# Side-chain replacements in a minibinder against a CarD-like protein

The target was a protein from Bacillota containing a CarD-like/TRCF RNA polymerase-interacting domain, and the binder was an 88-residue helical miniprotein.

Target sequence: MVNYEEKVFHPNLGICDVTGIDKKEKRMVITAADGSTCSIPFESLPRVGVRNLMESDEADLIMKKLFTPKQESSLPASLTLMQIQQSIVDYKLEQQVQLLIGLLYWKYAEGKKGIRYQECLSRIEGVLCEELSFVLDLSKDLLVERLEDCYRSMA

Starting binder sequence: MMTEREEEERSFDLSLELMELKFDGIRELRRARGIVTPEDRALARYLYDIGLHSGPGSRLSIEEKERQIAEARRLVAELRREAAERAA

Folding the sequences together gives this model.
């Protein structure tokens, strides 16, 4: 079993507190920021995607990537909305970072519009910026604002 | 004297600069010296550790970030000069 710390990342709930360990029933209880709780069997934790938060050096590297946008798209032109939605739920951190970069590029450099694309962007941006801001002890709202500004001024 | 918003903005901007100086420093160290000797590896480790702590978040104050930035700027400038001399 992976050693889980006091805070974990849940792919749908974001940063959660580990508020209970039931060794008899072999379940973890996590509490999301909104106060909702979830009880997850230990054996299900990896499959659900529960993990410890990223390390500080990982967060630094991700910030570097986000704040040095390339002047070209990072996503295949053939990428469909369905593939984007699937990628959001198939959590691999590096893939999510590339998706965020690509969606920001589409929004600001290519002017891509569409409520469903904006919803995908808002979801992945919110989740990644929540974790980054927590790990780096920064304001989440400022992180989102400055990241959007970075891509807006690139265009 | 700063407002809460101004402190947040200052802290954010300093963290971005620290991050950039760390990566610049590693790049210039590699260019200047190749990171071969034990001393080079110790310096690389120092650069990796700028602004880092184990666990959640950097716990650095604005004053500490400013101090580290001043030191990192001086170090990066020196490494750039060394790298330029090696390339010449």
């Amino acid at each position: 079993m992976v050693n889980y710390e006091e805070k974990v990342f849940h792919p749908n709930l974001g940063i959660c507190d580990v508020t209970g360990i039931d060794k008899k029933e072999k379940r973890m209880v996590i509490t999301a920021a909104d106060g909702s709780t979830c009880s997850i069997p230990f054996e299900s934790l990896p499959r659900v995607g529960v993990r410890n938060l990223m390390e500080s050096d990982e967060a630094d590297l991700i910030m570097k990537k986000l704040f040095t946008p390339k002047q070209e798209s990072s996503l295949p032109a053939s990428l469909t909305l369905m593939q984007i939605q699937q990628s959001i739920v198939d959590y691999k951190l590096e893939q999510q970072v590339q998706l965020l970069i690509g969606l920001l590029y589409w929004k600001y450099a290519e002017g891509k519009k569409g409520i469903r694309y904006q919803e995908c962007l808002s979801r992945i941006e919110g989740v990644l910026c929540e974790e980054l801001s927590f790990v780096l002890d920064l304001s989440k709202d400022l992180l989102v604002e400055r990241l959007e500004d970075c891509y807006r001024s690139m265009a | 004297m700063m407002t809460e918003r101004e402190e947040e903005e200052r802290s954010f901007d300093l963290s971005l600069e620290l991050m950039e100086l760390k990566f610049d420093g590693i790049r210039e160290l590699r260019r200047a010296r190749g990171i071969v000797t034990p001393e080079d590896r110790a310096l690389a480790r120092y650069l990796y550790d700028i602004g880092l702590h184990s666990g959640p978040g950097s716990r650095l104050s604005i004053e500490e970030k400013e101090r580290q930035i001043a030191e990192a700027r001086r170090l990066v400038a020196e490494l750039r000069r060394e790298a330029a001399e090696r390339a010449a």

The site spanned two stretches of the target. One presented Asp60 and Lys64 among Leu61, Met63 and Phe67, while the other placed Leu138, Leu142 and Leu143 beside Asp137, Glu145 and Arg146. All structures and effects reported here were computed, not measured. Each mutant was made from, and compared with, the best design at that point, termed the reference.

## 1. M19I

Met19, in the binder's first helix, lay against target Asp60, Met63 and Lys64. The predicted effect of M19I was to strengthen binding greatly, and the mutant became the reference. Ile19 touched only Asp60 and Met63, so added contacts did not explain the gain. Its stiffer, branched side chain may have fitted with less loss of flexibility.

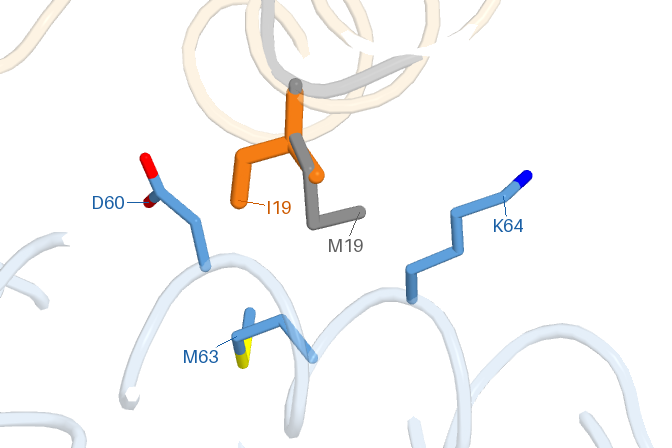
M19I beside target Asp60, Met63 and Lys64, with the old side chain gray, the new one orange and target residues blue. Here and below, any dashes link polar atoms that lie close in one sampled model; the description keeps to bonds found in a majority of the models.

## 2. F23L

One turn along, binder Phe23 rested on target Asp60, Leu61 and Lys64. The F23L mutant was predicted to perform worse than the reference and was dropped. Leucine reached the same residues but probably covered them less fully than the ring. Binder Glu9 also came near the like-charged target Glu145.

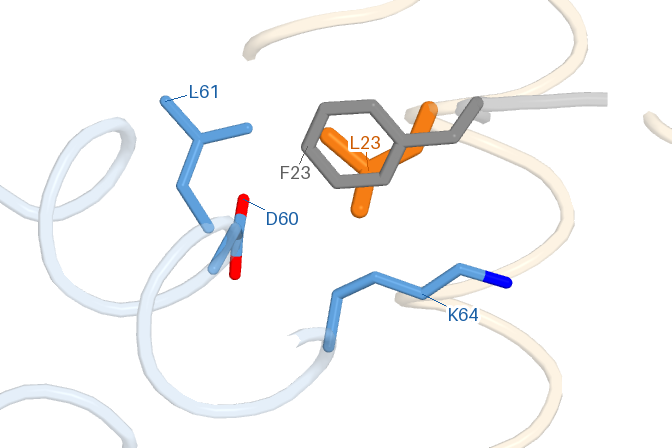
F23L beside target Asp60, Leu61 and Lys64.

## 3. Q68E

Gln68, in the binder's third helix, had no lasting contact with the target. The computed affinity with Q68E trailed that of the reference, so glutamine stayed. Glu68 also lay clear of the target, leaving the loss unexplained by contacts.

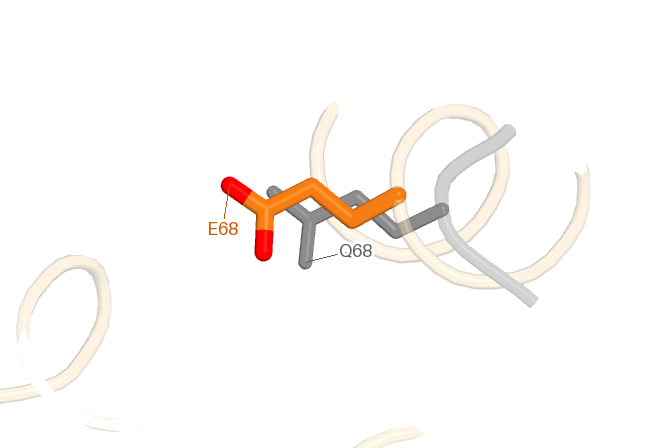
Q68E, with no target residue near enough to draw.

## 4. R5W+E9R+I19E

In the first helix, Arg5 formed a salt bridge with target Glu145, Glu9 leaned on Leu142, and Ile19 met Asp60 and Met63. The computed verdict on replacing all three was a large loss, and the mutant was discarded. It could not be placed reliably on the target. A carboxylate beside Asp60 was a plausible cause, though inseparable from the other replacements.

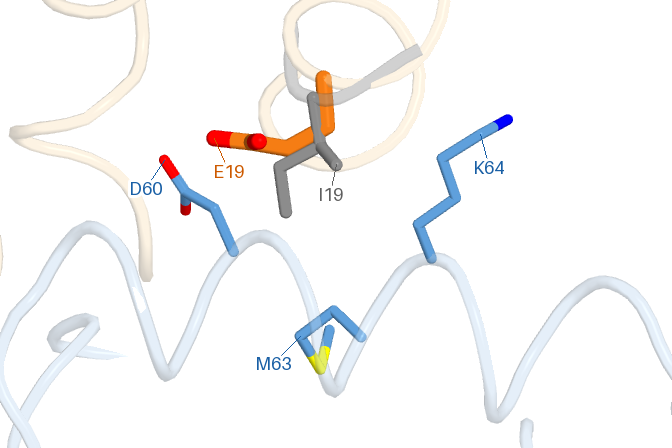
I19E laid onto the earlier pose, beside target Asp60, Met63 and Lys64.

## 5. S11Y+R41Q+L52M

Binder Ser11 in the first helix and Arg41 in the second had no stable target partners, while Leu52, in a loop, touched target Ser56. Judged against the reference, this mutant's modelled hold was firmer, and all three replacements were carried forward. Tyr11 reached target Leu138, and binder Arg59 gained a hydrogen bond to the backbone of target Asp137. Gln41 and Met52 made no persistent contact, which pointed to the tyrosine without isolating it.

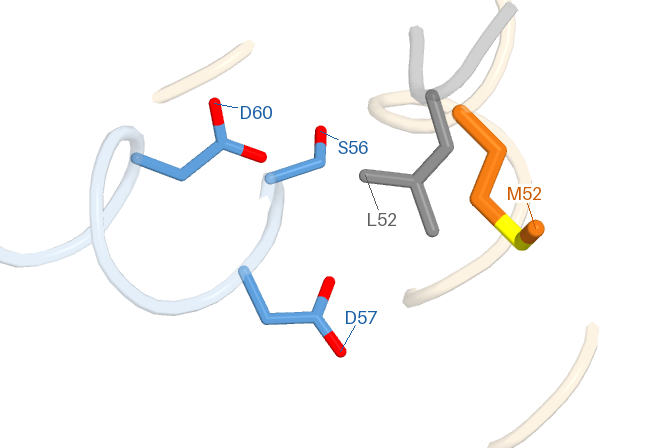
L52M beside target Ser56, Asp57 and Asp60.

## 6. R86A

Arg86, near the end of the binder's third helix, did not engage the target. Introduced into this binder, R86A was predicted to be neutral and was not retained. Alanine likewise found no partner, consistent with a position outside the interface.

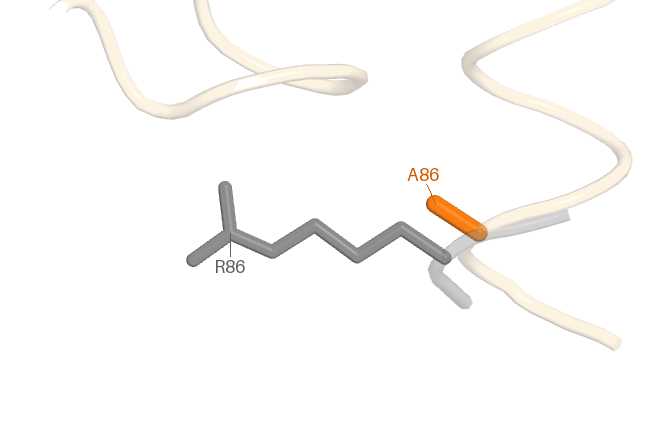
R86A, with no target residue near enough to draw.

## 7. I19R+F23R+R59E

Binder Ile19 and Phe23 covered the patch around target Asp60, and the loop residue Arg59 held target Asp137 by a salt bridge and a backbone hydrogen bond. Together, the replacements were predicted to weaken binding greatly, and none was kept. Arg19 bonded to target Ser56 and Asp60 and touched Leu136, but Arg23 faced the positive Lys64, and Glu59 lost Asp137. Binder Tyr11 and Leu16 also left target Leu138 and Phe67, respectively. The new polar bonds apparently could not offset repulsion and lost packing.

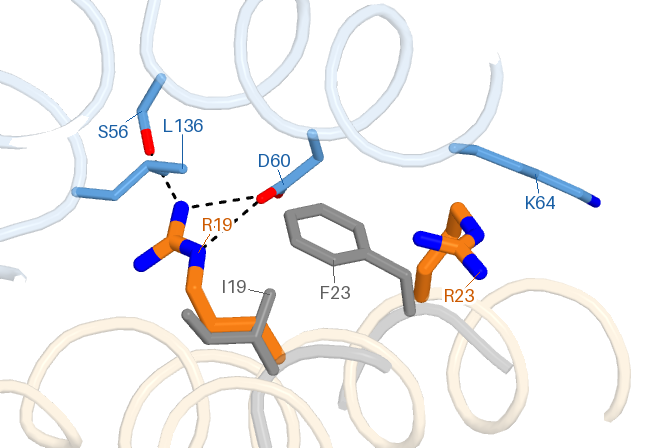
I19R and F23R beside target Ser56, Asp60, Lys64 and Leu136, with the old binder laid onto the new pose.

## 8. E9Y

Binder Glu9 lay against target Leu142. In the prediction, E9Y performed worse than the reference and was set aside. Tyr9 kept that contact and hydrogen-bonded to target Glu145, but binder Arg5 lost its salt bridge to the same residue, possibly an unfavorable exchange.

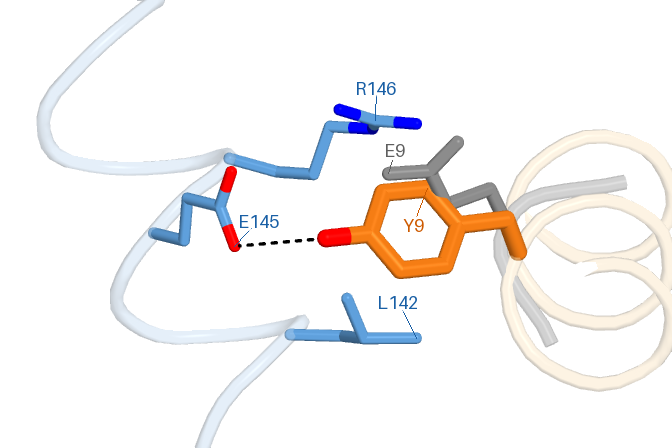
E9Y beside target Leu142, Glu145 and Arg146.

## 9. Y11I+S15K+R27D

Along the first helix, Tyr11 rested on target Leu138, Ser15 only grazed it, and Arg27 had no regular partner. The expected affinity of the mutant roughly equalled that of the reference, which was retained. Ile11 lost Leu138, and binder Arg59 lost its backbone bond to target Asp137. Lys15 may have compensated by lying on Leu138 and bonding to the backbone of target Leu136 and Asp137.

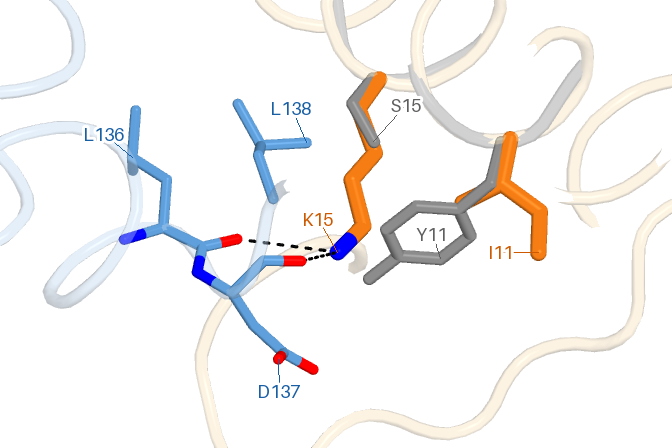
S15K and Y11I beside target Leu136, Asp137 and Leu138.

## 10. E9R+Y11R

Binder Glu9 and Tyr11 touched target Leu142 and Leu138, respectively. With arginine at both positions, the predicted verdict was a large loss, and the reference stood. Arg11 paired with target Asp137, but Arg9 approached the like-charged Arg146, and binder Arg59 lost its backbone bond. Repulsion and the loss of leucine contacts probably outweighed the new salt bridge.

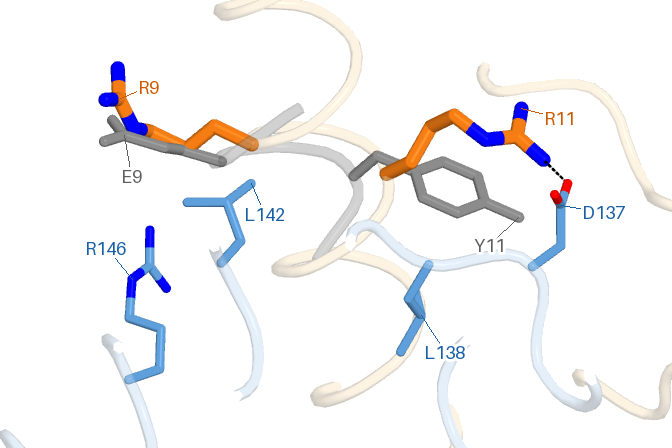
E9R and Y11R beside target Asp137, Leu138, Leu142 and Arg146.

## 11. F23H

Binder Phe23 spanned target Asp60, Leu61 and Lys64. The modelled hold of F23H was looser than that of the reference, so phenylalanine remained. His23 kept Leu61 and Lys64 but lost Asp60. Taken with F23L, this suggested a need for both size and hydrophobicity.

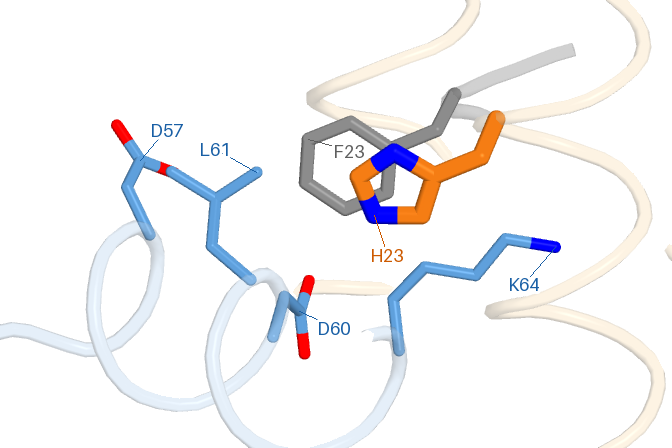
F23H beside target Asp57, Asp60, Leu61 and Lys64.

## 12. S15W+I19R+G55Y

Binder Ser15 brushed target Leu138, Ile19 sat on Asp60 and Met63, and the loop residue Gly55 had no settled contact. The replacements were a major predicted setback and were rejected. No dependable bound structure emerged, so crowding by three larger side chains remained a conjecture.

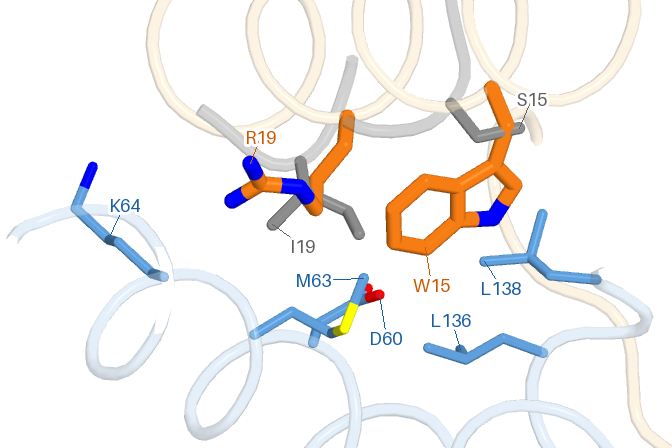
I19R and S15W beside target Asp60, Met63, Lys64, Leu136 and Leu138.

## 13. E8F+K22H

In the first helix, Glu8 touched target Leu142, and Lys22 formed a salt bridge with Asp60. The pair of replacements sharply weakened computed binding and was discarded. Neither new residue engaged the target, and the binder shifted. Its Glu20 settled against target Lys64, but Glu9 left Leu142, and Phe12 left Leu138 and Leu142. Either replacement could have unseated the helix.

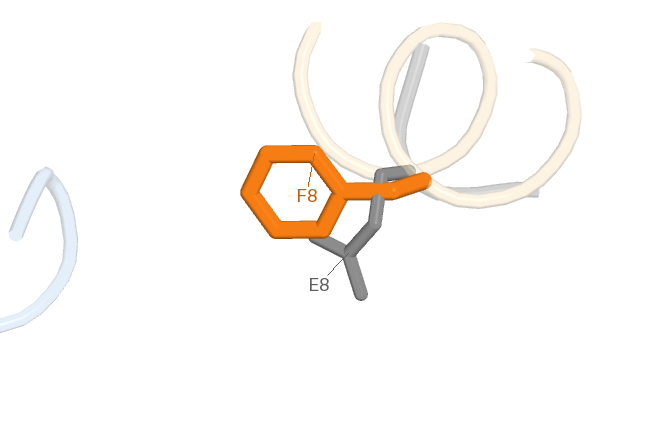
E8F, with the old binder laid onto the new pose and no target residue near enough to draw.

## 14. E8A+F12R+S54T

Binder Phe12, in the first helix, nestled among target Phe67, Leu138, Leu142, Leu143 and Arg146. Binder Glu8 touched Leu142, while Ser54, in a loop, lacked a steady partner. The mutant was predicted to perform far worse than the reference and was dropped. Its placement was uncertain, but a charge in the largely hydrophobic pocket beside Arg146 seemed the likeliest cause.

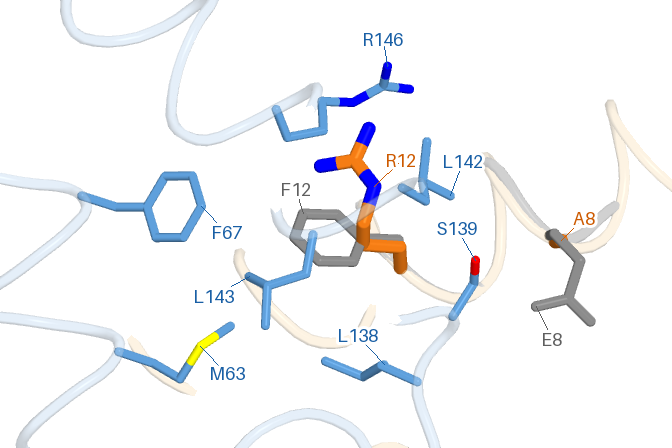
F12R and E8A laid onto the earlier pose, beside target residues including Phe67, Leu138, Leu142, Leu143 and Arg146.

## 15. E9Q+K22E

Binder Glu9 met target Leu142, and Lys22 paired with target Asp60. The mutant's predicted affinity trailed far behind that of the reference, and neither replacement was kept. No trustworthy complex was obtained. Charge reversal opposite Asp60 plausibly turned attraction into repulsion, although E9Q may have contributed.

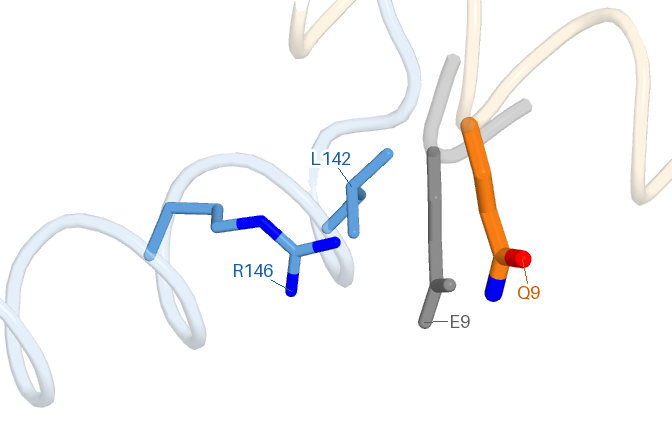
E9Q beside target Leu142 and Arg146.

## 16. I19M

This replacement restored methionine where binder Ile19 touched target Asp60 and Met63. The computed verdict was a loss, and isoleucine stayed. Met19 reached the same residues, supporting the inference that shape or rigidity distinguished the two side chains.

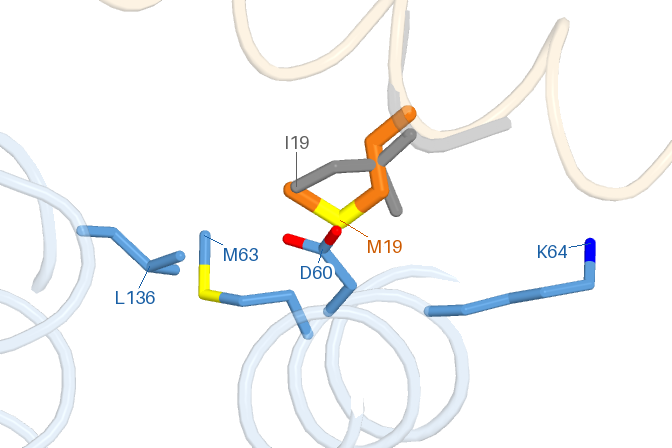
I19M beside target Asp60, Met63, Lys64 and Leu136.

## 17. E20H+E28A

Neither Glu20 nor Glu28, both in the first helix, consistently touched the target in the reference, although Glu20 had paired with target Lys64 at the start. The mutant's predicted hold was firmer, and it became the reference. His20 hydrogen-bonded to Lys64 and lay against target Phe67, while binder Ile19 gained contact with Lys64. Ala28 had no partner, making histidine the likelier, though unproven, contributor.

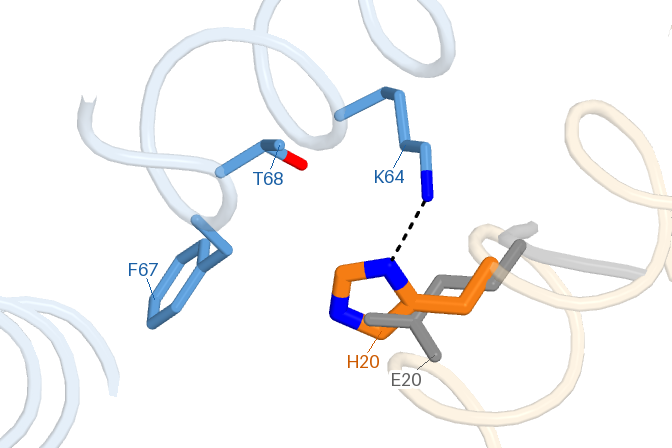
E20H beside target Lys64, Phe67 and Thr68.

## 18. I19E+R59Q

Binder Ile19 now covered target Asp60, Met63 and Lys64, and Arg59 held target Asp137. Introduced together, the replacements were a severe setback for predicted binding and were rejected. The complex could not be modelled reliably. Repulsion from Asp60 and loss of the Asp137 salt bridge were both plausible causes.

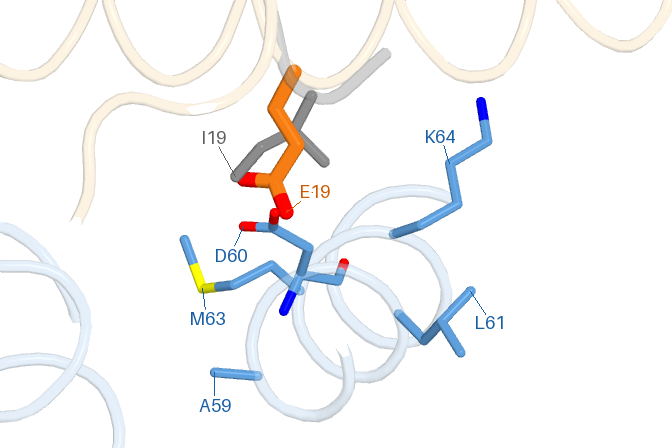
I19E beside target Ala59, Asp60, Leu61, Met63 and Lys64.

## The resulting design and the target's preferences

The best design was mutant 17, which carried S11Y+M19I+E20H+E28A+R41Q+L52M and was predicted to bind far better than the starting binder.

Final sequence: MMTEREEEERYFDLSLELIHLKFDGIRALRRARGIVTPEDQALARYLYDIGMHSGPGSRLSIEEKERQIAEARRLVAELRREAAERAA

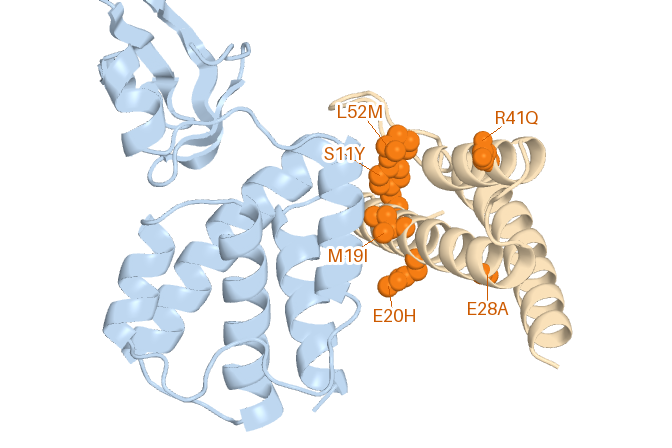
The final complex, with the target pale blue, the binder pale orange and side chains differing from the start as orange spheres.

The predictions favored a binder helix bearing hydrophobic side chains at positions 12, 19 and 23. Phe12 occupied the target's leucine cluster, and single replacements supported isoleucine over methionine at 19 and phenylalanine over leucine or histidine at 23. Rings at the margins, Tyr11 on target Leu138 and His20 on target Lys64 and Phe67, accompanied further gains.

Around this core, the favored design matched the target's charges, pairing binder Asp13 with Arg146, Lys22 with Asp60, Asp24 with Lys64, and Arg59 with Asp137. The predictions argued against tyrosine at binder position 9 and, for unclear reasons, glutamate at 68. On evidence from combined replacements only, they also disfavored charges at 12, 19 or 23, arginine at 9, and removal of Lys22 or Arg59.